# Fitting an antibody to an acyl carrier protein

The surface this antibody covers is a helix and the loop that follows it, on an acyl carrier protein from Betaproteobacteria. The helix displays hydrophobic side chains alongside acidic ones, and the loop mixes charged residues with prolines and a phenylalanine.

Target sequence: MDILTVIRDFLHDRLEIDPATIQPETTLAELQIDSLMLVELIFECEDKFHVTFERDTPAPKNIGELVVIVEEFIAESKKTEQT

Starting antibody Fv: VH: QVQLVQSGAEVKKPGSSVKVSCKASGGSSHLPFVSWVRQAPGQGLEWMGWIFTLFGPTNYAQKFQGRVIITADESSNTAYMELNSLKSEDTAVYYCAKPDYDDGRDSGGGPDYYMVIWGQGTMVTVSS VL: DIVLTQTPLSLPVSLGDQASISCRSSQSVVYRGGQSYVHWYLQKPGQSPKLLIYKNSNRASGVPDRFSGSGSGTDFTLKISRVEAEDLGVYFCSQVDSDGRTTFGAGTKLELK

Structure prediction before any mutation:
Amino acid sequence: MDILTVIRDFLHDRLEIDPATIQPETTLAELQIDSLMLVELIFECEDKFHVTFERDTPAPKNIGELVVIVEEFIAESKKTEQT
Amino acid sequence: QVQLVQSGAEVKKPGSSVKVSCKASGGSSHLPFVSWVRQAPGQGLEWMGWIFTLFGPTNYAQKFQGRVIITADESSNTAYMELNSLKSEDTAVYYCAKPDYDDGRDSGGGPDYYMVIWGQGTMVTVSS
Amino acid sequence: DIVLTQTPLSLPVSLGDQASISCRSSQSVVYRGGQSYVHWYLQKPGQSPKLLIYKNSNRASGVPDRFSGSGSGTDFTLKISRVEAEDLGVYFCSQVDSDGRTTFGAGTKLELK
């Protein structure tokens, strides 16, 4: 399952944003994503990718940074499961 | 078998502050979402706020906005609730609580806001 | 800002009675395109609250079948088909508003006559 697609679908369903307008450079501020919506998006990603986001990381400013954070947590989760 | 263990009872003077800790232990001790609820003697439950530990966003009840600070230390699986400018009406038992992610997460992309696992409570008494 | 009104505030019963507790919300909250949800807690004397029912009608782990929840919109009900001594205590409903803030009802004390 593609991370950007999950984010686009979530934002389309919750904020009625056209998925095609959501690009890596698009900021969370431009999309009017507040703290509550960010929390819910994180939980959606955890659910879809079967991961738990267990460490501190700087908050993402745009969609591309969020994708990278999710990729890193997925990779970390797979290493933990294999040990 | 996750447990939430809170710090001990406190007696405070009006105008001071209190900081109550809530540590997850047993089972998976990850503490991604914590709510704080208080109960004055003989009264009902009053929600104070929550924290999501990733990135640290918080949400506070309007009544406590400006007086409450909820924080977390992910390295120690501990959440904290600090209440400032204490008054006698802040005398209460303070609880932390969390959802149980193993017990049916909301698939609609949100935290489970209902509180499955509760700490033992911390009595805070504000008196002259 | 949701106000949850519980009725009755005190419910005296005999063991074996059926009990019914009402929770009315001041507004119908459709959280994130879903239904309005109420959760129910029991607090026994000297104990922390314990979750009984989540999302209107789902029993939490270990909660006996004699507890059932129902309702939609603004009107929600908790029923106990046959009250047992261990069921005595204070029942609270709760709801989350569209801003993710929780409100509790004032509580209903289930007590022996």

Binder residues are marked HC (heavy chain) or LC (light chain), and unmarked residues belong to the target. Numbering runs sequentially along each chain, without an antibody numbering scheme. Every structure and verdict here comes from a model's prediction, and none from an experiment.

At the start, CDR-H2 lies against the target from Ser35 to Pro60, CDR-H3 covers Phe43, and CDR-L1 reaches Glu40. Each mutant is compared with the baseline, the best design so far.

## HC His30Leu

Problem: HC His30, in CDR-H1, rests against Glu54. What does leucine in place of His30 do?

Solution: The mutant scores level with the baseline, which stays. Leucine finds no lasting partner, suggesting that the Glu54 contact matters little.

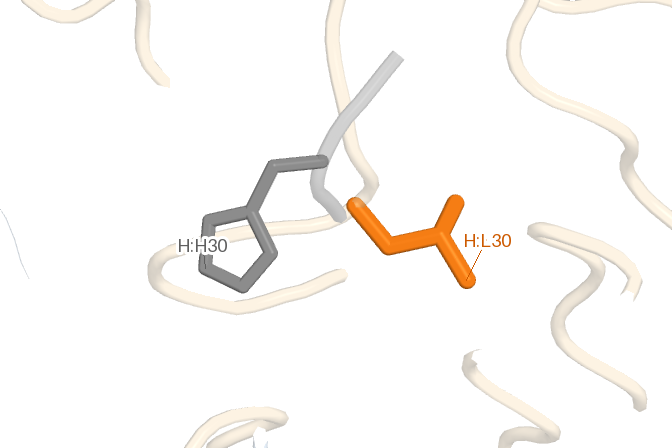
Leucine in place of HC His30, with the old side chain gray and the new one orange; target residues, blue in these close-ups, are too distant to appear. Here and below, any dashes link polar atoms that lie close in one sampled model; the discussion ignores those that don't recur across predictions.

## HC His30Phe, Ser107Gly, Gly110Tyr; LC Arg32Lys

Problem: The HC takes phenylalanine in place of His30, glycine in place of Ser107 and tyrosine in place of Gly110. The old residues touch Glu54, graze Asp47, and graze Glu40 and Phe43, respectively. The LC takes lysine in place of Arg32, which pairs with Glu40 and lies against Arg14 and Leu36. How does the mutant fare?

Solution: Predicted affinity is about unchanged, so the baseline stands. HC Phe30 keeps Glu54 and HC Tyr110 meets Leu36, while HC Gly107 and LC Lys32 hold nothing. Gains and losses may cancel.

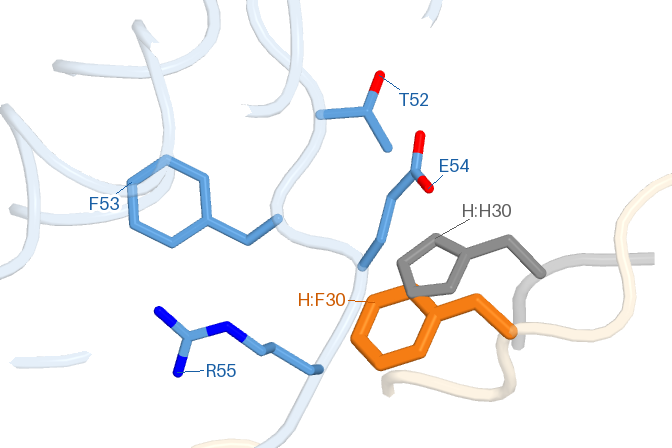
Phenylalanine in place of HC His30, near Thr52, Phe53, Glu54 and Arg55.

## HC Leu54Met, Arg105Met

Problem: HC Leu54 nestles against Ile42, Phe53 and Phe73, while HC Arg105 lies on Phe43 and forms a salt bridge with Glu46. What follows from methionine in place of each?

Solution: The modelled interface is no better or worse, and neither replacement is kept. HC Met54, also flexible and hydrophobic, preserves leucine's contacts and adds Thr57. HC Met105 lets go of the target, so that salt bridge looks dispensable.

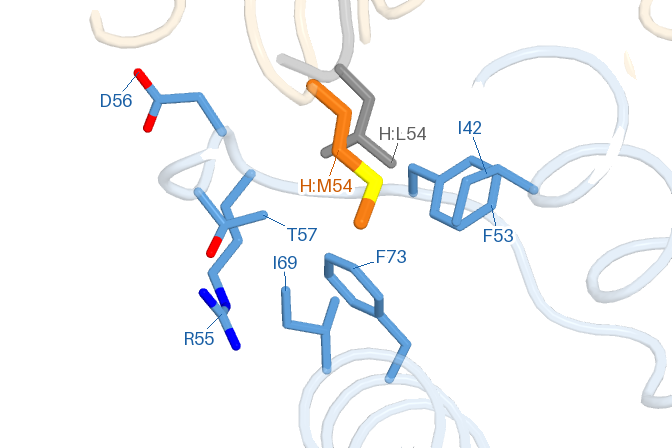
Methionine in place of HC Leu54, among Ile42, Phe53, Thr57 and Phe73.

## HC Phe52Ser, Leu54Met, Gly110Lys, Tyr113His

Problem: This HC has serine in place of Phe52, methionine in place of Leu54, lysine in place of Gly110 and histidine in place of Tyr113. HC Phe52 covers Val39, Ile42 and Phe43, and HC Leu54 meets Ile42, Phe53 and Phe73. HC Gly110 and HC Tyr113 skim the helix near Glu40. What is the effect?

Solution: The mutant is predicted to bind worse, and the model cannot place it reliably. Losing the HC Phe52 ring from a hydrophobic patch is a plausible cause, though it is not tested alone.

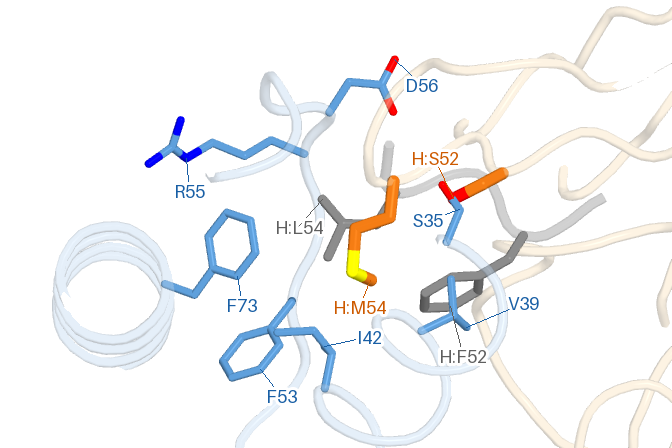
Serine in place of HC Phe52 and methionine in place of HC Leu54, near Val39, Ile42 and Phe53.

## HC Gly109Lys; LC Arg32Val

Problem: HC Gly109 brushes Arg14 and Glu44. LC Arg32 pairs with Glu40 but also sits by the like-charged Arg14. What about lysine in place of HC Gly109 and valine in place of LC Arg32?

Solution: The result is a tie, leaving the baseline in place. Neither newcomer engages the target. Relief from Arg14 repulsion may offset the lost salt bridge.

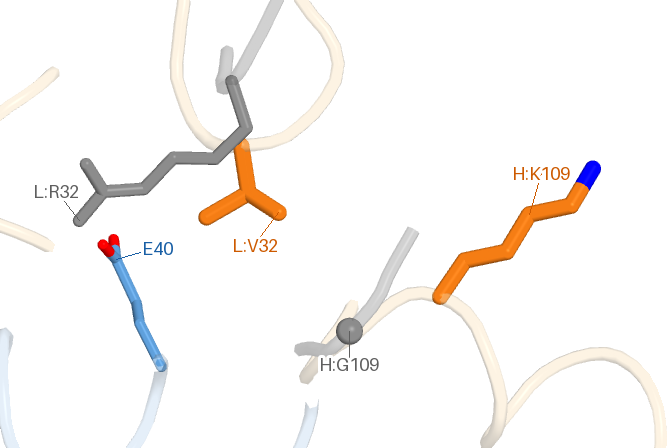
Valine in place of LC Arg32 and lysine in place of HC Gly109, with Glu40.

## HC His30Arg

Problem: HC His30 touches Glu54. What happens with arginine in place of His30?

Solution: Predicted affinity holds steady, and the baseline is retained. Arginine pairs with Glu46, hydrogen-bonds to the Phe53 backbone and touches Thr52 and Glu54. Meanwhile LC Arg32 loses its salt bridge to Glu40, perhaps cancelling the gain.

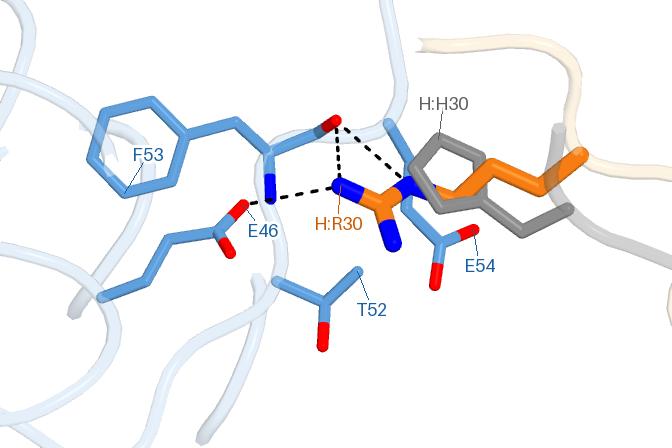
Arginine in place of HC His30, beside Glu46, Thr52, Phe53 and Glu54.

## HC Phe55Thr; LC Asp99Met

Problem: HC Phe55 fills a pocket lined by Leu38, Ile42, Ile69 and the loop from Thr57 to Pro60. LC Asp99 just reaches Leu36. How do threonine in place of HC Phe55 and methionine in place of LC Asp99 compare?

Solution: The mutant scores below the baseline and has no dependable pose. Threonine is probably too small and polar for the pocket, although the LC replacement may contribute.

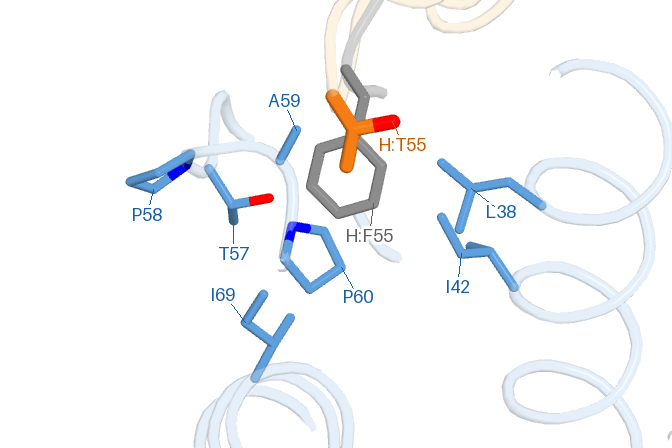
Threonine in place of HC Phe55, with Leu38, Ile42, Pro58, Pro60 and Ile69.

## HC Gly110Thr; LC Asp99Tyr

Problem: HC Gly110 skims Glu40 and Phe43, and LC Asp99 skims Leu36. What comes of threonine in place of HC Gly110 and tyrosine in place of LC Asp99?

Solution: The modelled interface improves, making this the new baseline. Both newcomers touch only lightly, threonine at Leu36 and Glu40, tyrosine at Asp34 and Leu36. Elsewhere, HC Tyr101 gains a hydrogen bond to Glu46. Removing a negative charge near an acidic target may help, but the two replacements cannot be separated.

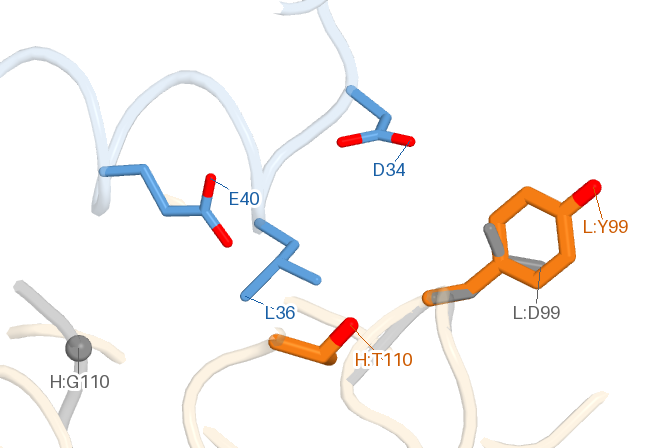
Threonine in place of HC Gly110 and tyrosine in place of LC Asp99, near Asp34, Leu36 and Glu40.

## HC Tyr101Arg

Problem: HC Tyr101 leans on Phe43 and hydrogen-bonds to Glu46. How does arginine in place of Tyr101 perform?

Solution: Predicted affinity increases, and arginine joins the baseline. It makes no stable contact, and although HC His30 gains a hydrogen bond to Arg55, the contacts hardly explain the result. Longer-range attraction to the acidic helix is one possibility.

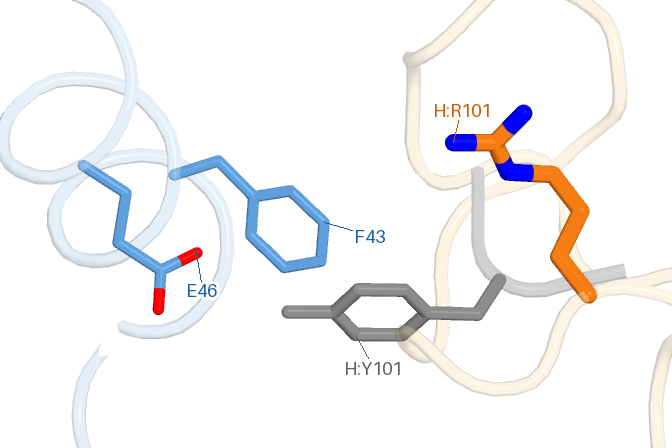
Arginine in place of HC Tyr101, near Phe43 and Glu46.

## HC Phe55Trp, Pro111Tyr

Problem: HC Phe55 sits between Ile42, Ile69 and the loop, and HC Pro111 lies on Leu36, Glu40 and Phe43. What do tryptophan in place of Phe55 and tyrosine in place of Pro111 bring?

Solution: By the model, the mutant is far less likely to bind. The pose shifts. Tryptophan hydrogen-bonds to the Thr57 and Pro58 backbone but loses Ile69, and tyrosine keeps only Phe43. Either larger ring could be unsettling the fit.

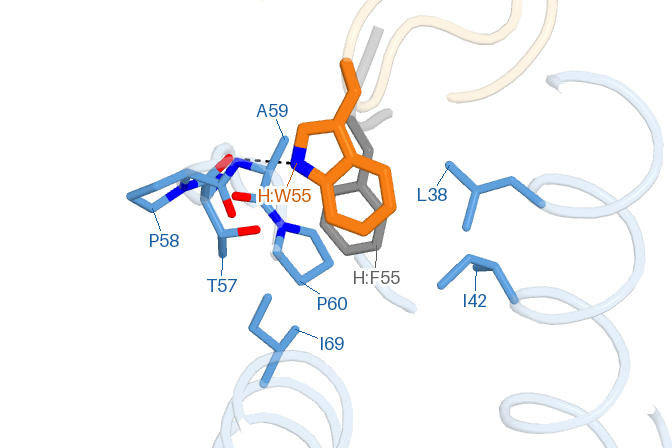
Tryptophan in place of HC Phe55, with Leu38, Ile42, Ile69 and the loop from Thr57 to Pro60.

## HC Pro111Tyr

Problem: HC Pro111 contacts Leu36, Glu40 and Phe43. What does tyrosine in place of Pro111 do by itself?

Solution: The modelled interface deteriorates sharply. The pose moves again, with tyrosine on Glu40 and Phe43 but off Leu36. In this setting the loop may need proline's compact, rigid shape. This replacement could account for the previous drop, leaving tryptophan's effect unresolved.

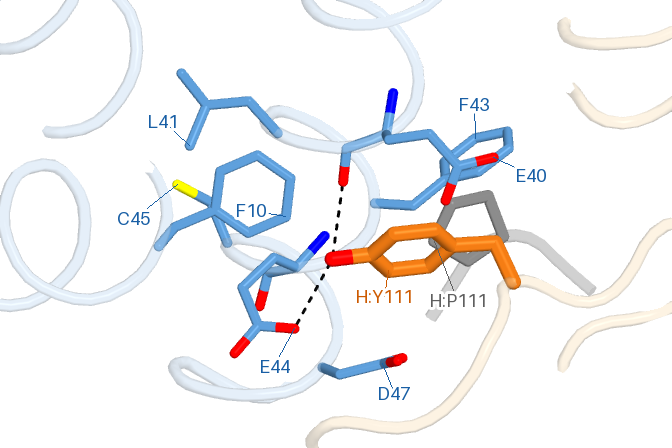
Tyrosine in place of HC Pro111, near Glu40, Phe43, Glu44 and Asp47.

## HC Leu54Gln, Phe55His, Gly104Leu

Problem: HC Leu54 now touches Phe53 and Arg55, HC Phe55 occupies its pocket by Ile42, and HC Gly104 grazes Phe43. What results from glutamine in place of Leu54, histidine in place of Phe55 and leucine in place of Gly104?

Solution: Predicted affinity decreases greatly, and no trustworthy pose emerges. The likeliest explanation is that the tip of CDR-H2 turns polar where the target is hydrophobic.

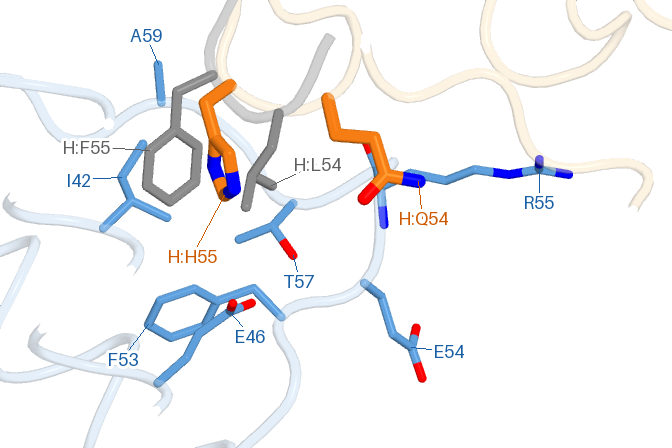
Histidine in place of HC Phe55 and glutamine in place of HC Leu54, overlaid on the baseline pose near Ile42, Phe53 and Thr57.

## HC Phe55Arg, Arg105Ile; LC Tyr99Ser

Problem: Here the HC has arginine in place of Phe55, the pocket residue, and isoleucine in place of Arg105, which lies on Phe43 and pairs with Glu46 and Asp47. The LC has serine in place of Tyr99, which brushes Asp34 and Leu36. Where does this mutant land?

Solution: It scores far below the baseline, with its placement uncertain. Burying a charge in the hydrophobic pocket would be costly, though the lost salt bridges may matter too.

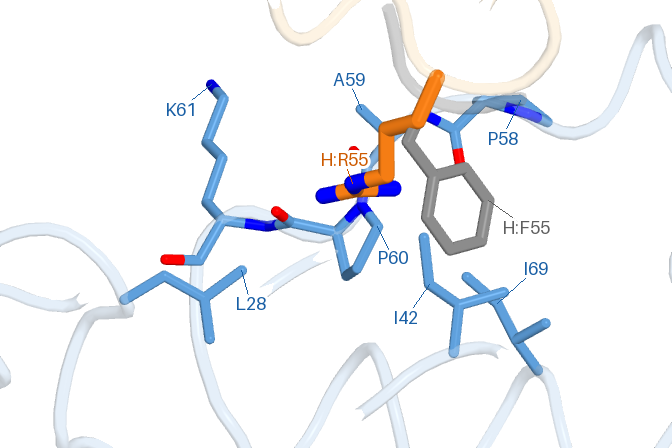
Arginine in place of HC Phe55, overlaid on the baseline pose near Ile42, Pro58, Pro60 and Ile69.

## HC His30Ser, Pro99Ile, Asp103Arg, Pro111Tyr

Problem: The HC receives serine in place of His30, isoleucine in place of Pro99, arginine in place of Asp103 and tyrosine in place of Pro111. HC His30 hydrogen-bonds to Arg55, HC Pro99 has no regular partner, HC Asp103 grazes Phe43, and HC Pro111 lies on Leu36, Glu40 and Phe43. What is the combined effect?

Solution: The mutant is predicted to bind better, and all four replacements carry forward. In a shifted pose, HC Arg103 pairs with Asp47 and hydrogen-bonds to Thr52 and the backbone of Glu46 and Val51. HC Tyr111 lies on Glu40 and Phe43 and now hydrogen-bonds to Glu44 and Asp47. HC Ser30 only brushes Glu54, HC Ile99 stays clear, and HC Arg105 loses its salt bridges.

The tyrosine that hurt on its own thus fits in this company. The charge reversal and the removal of another proline may reshape CDR-H3 around it, but no single replacement can be credited.

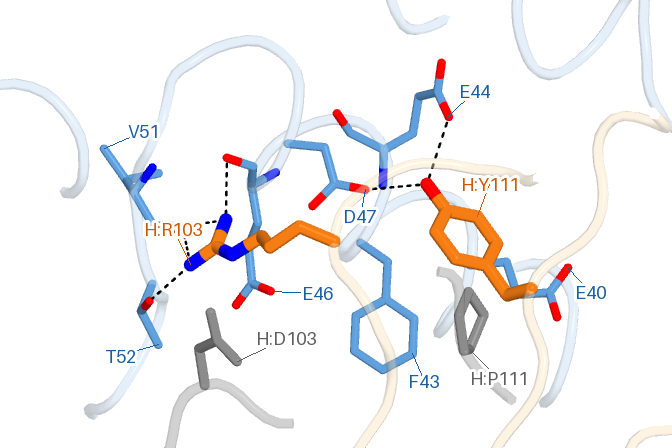
Tyrosine in place of HC Pro111 and arginine in place of HC Asp103, with Phe43, Glu44, Glu46 and Asp47.

## HC Ser30Arg; LC Tyr31Trp, Arg32Tyr, Gly100Phe

Problem: Arginine in place of HC Ser30 accompanies three LC replacements: tryptophan in place of Tyr31, tyrosine in place of Arg32 and phenylalanine in place of Gly100. HC Ser30 grazes Glu54, LC Tyr31 grazes Arg14, LC Arg32 hydrogen-bonds to the Asp13 backbone, and LC Gly100 skims Leu36. What happens?

Solution: The modelled interface deteriorates badly. HC Arg30 engages Glu54 and Arg55, but LC Trp31 and LC Tyr32 hold nothing. LC Phe100 settles on Leu36 and Glu40 just as HC Tyr113 loses them, suggesting that it crowds out a useful contact.

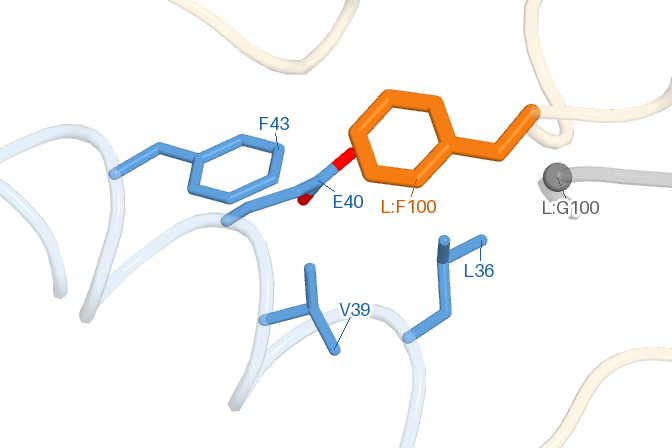
Phenylalanine in place of LC Gly100, near Leu36, Val39, Glu40 and Phe43.

## HC Leu54Tyr, Arg103Thr

Problem: HC Leu54 sits against Ile42, Phe53 and Phe73, and HC Arg103 pairs with Asp47 amid nearby hydrogen bonds. What about tyrosine in place of Leu54 and threonine in place of Arg103?

Solution: Predicted affinity decreases. Tyrosine touches Phe53 and Glu54 and hydrogen-bonds to the Phe53 backbone, but leaves Ile42 and Phe73. Threonine hardly reaches Asp47. Either the hydrophobic or the polar losses could be responsible.

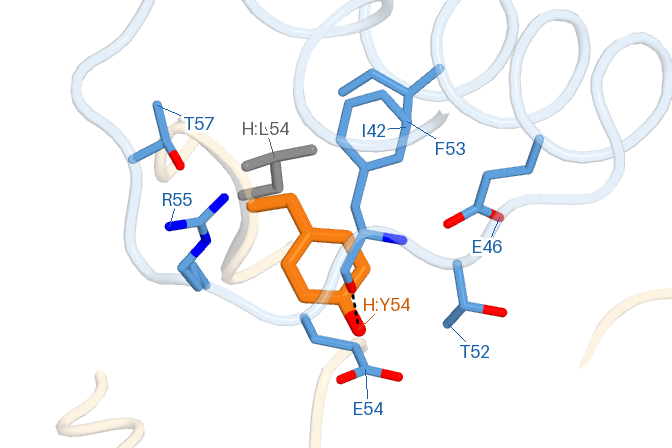
Tyrosine in place of HC Leu54, near Ile42, Phe53 and Glu54.

## HC Thr53Arg, Ser107Ile, Gly109Thr

Problem: HC Thr53 brushes Asp56, HC Ser107 has no lasting partner, and HC Gly109 brushes Arg14. How do arginine in place of Thr53, isoleucine in place of Ser107 and threonine in place of Gly109 fare?

Solution: The mutant scores above the baseline and succeeds it. Only arginine touches the target, lightly, at Glu54 and Asp56. HC Arg103 trades its Val51 and Thr52 hydrogen bonds for a salt bridge to Glu44, and HC Tyr111 bonds to the Phe43 backbone. The benefit may be indirect, through charge or loop shape.

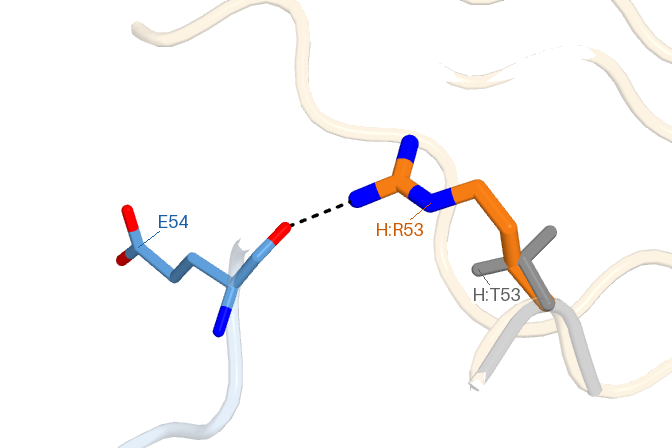
Arginine in place of HC Thr53, beside Glu54.

## HC Asp106Gly, Asp112Val

Problem: Neither HC Asp106 nor HC Asp112 holds on to the target. What do glycine in place of Asp106 and valine in place of Asp112 change?

Solution: Predicted affinity stays about the same, and so does the baseline. Neither newcomer makes contact. HC Thr109 gains hydrogen bonds to Arg14 and Glu44, while HC Arg103 loses its Glu44 salt bridge. Removing negative charge evidently does not always help.

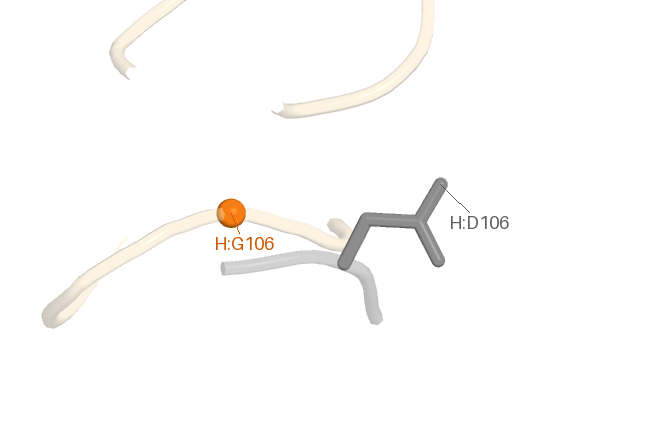
Glycine in place of HC Asp106, with no target residue near enough to show.

## The resulting design

The best design carries HC Ser30, Arg53, Ile99, Arg101, Arg103, Ile107, Thr109, Thr110 and Tyr111, plus LC Tyr99. It is predicted to bind far better than the start, and the model is confident of its interface.

Final sequences: VH: QVQLVQSGAEVKKPGSSVKVSCKASGGSSSLPFVSWVRQAPGQGLEWMGWIFRLFGPTNYAQKFQGRVIITADESSNTAYMELNSLKSEDTAVYYCAKIDRDRGRDIGTTYDYYMVIWGQGTMVTVSS VL: DIVLTQTPLSLPVSLGDQASISCRSSQSVVYRGGQSYVHWYLQKPGQSPKLLIYKNSNRASGVPDRFSGSGSGTDFTLKISRVEAEDLGVYFCSQVDSYGRTTFGAGTKLELK

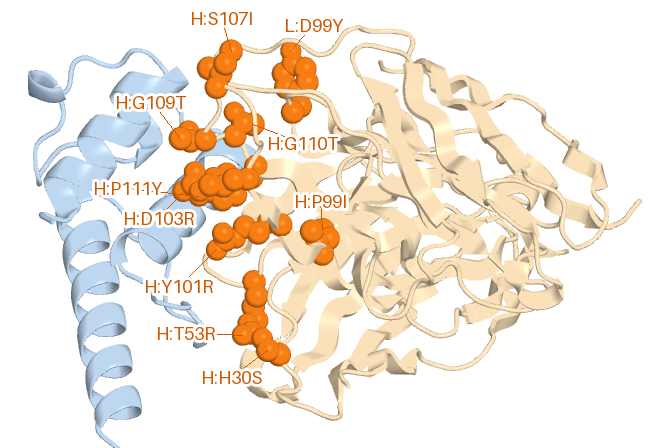
The final complex, with the target pale blue, the binder pale orange and the side chains that differ from the start as orange spheres.

## What this target wants

The predictions favor a hydrophobic CDR-H2. HC Phe55 fills the pocket bounded by Leu38, Ile42, Pro58, Ala59, Pro60, Leu66 and Ile69. HC Trp50, Phe52 and Pro57, helped by HC Phe33, cover the helix around Val39. Leucine, or apparently methionine, suits HC position 54 against Ile42 and Phe53.

Along the helix's acidic edge, they favor arginines and tyrosines. HC Arg101 ends up paired with Glu46 and Asp47, and HC Arg103 with Glu44 and Asp47. HC Tyr111 and HC Tyr113 lie on Glu40 and Phe43 while hydrogen-bonding to the acidic side chains.

The modelled results argue against small, polar or charged residues at HC positions 52 and 55, and against crowding the LC with large aromatics, though these lessons come from combined replacements. They also warn against tyrosine at HC position 111 on its own, since it is favored only alongside other changes.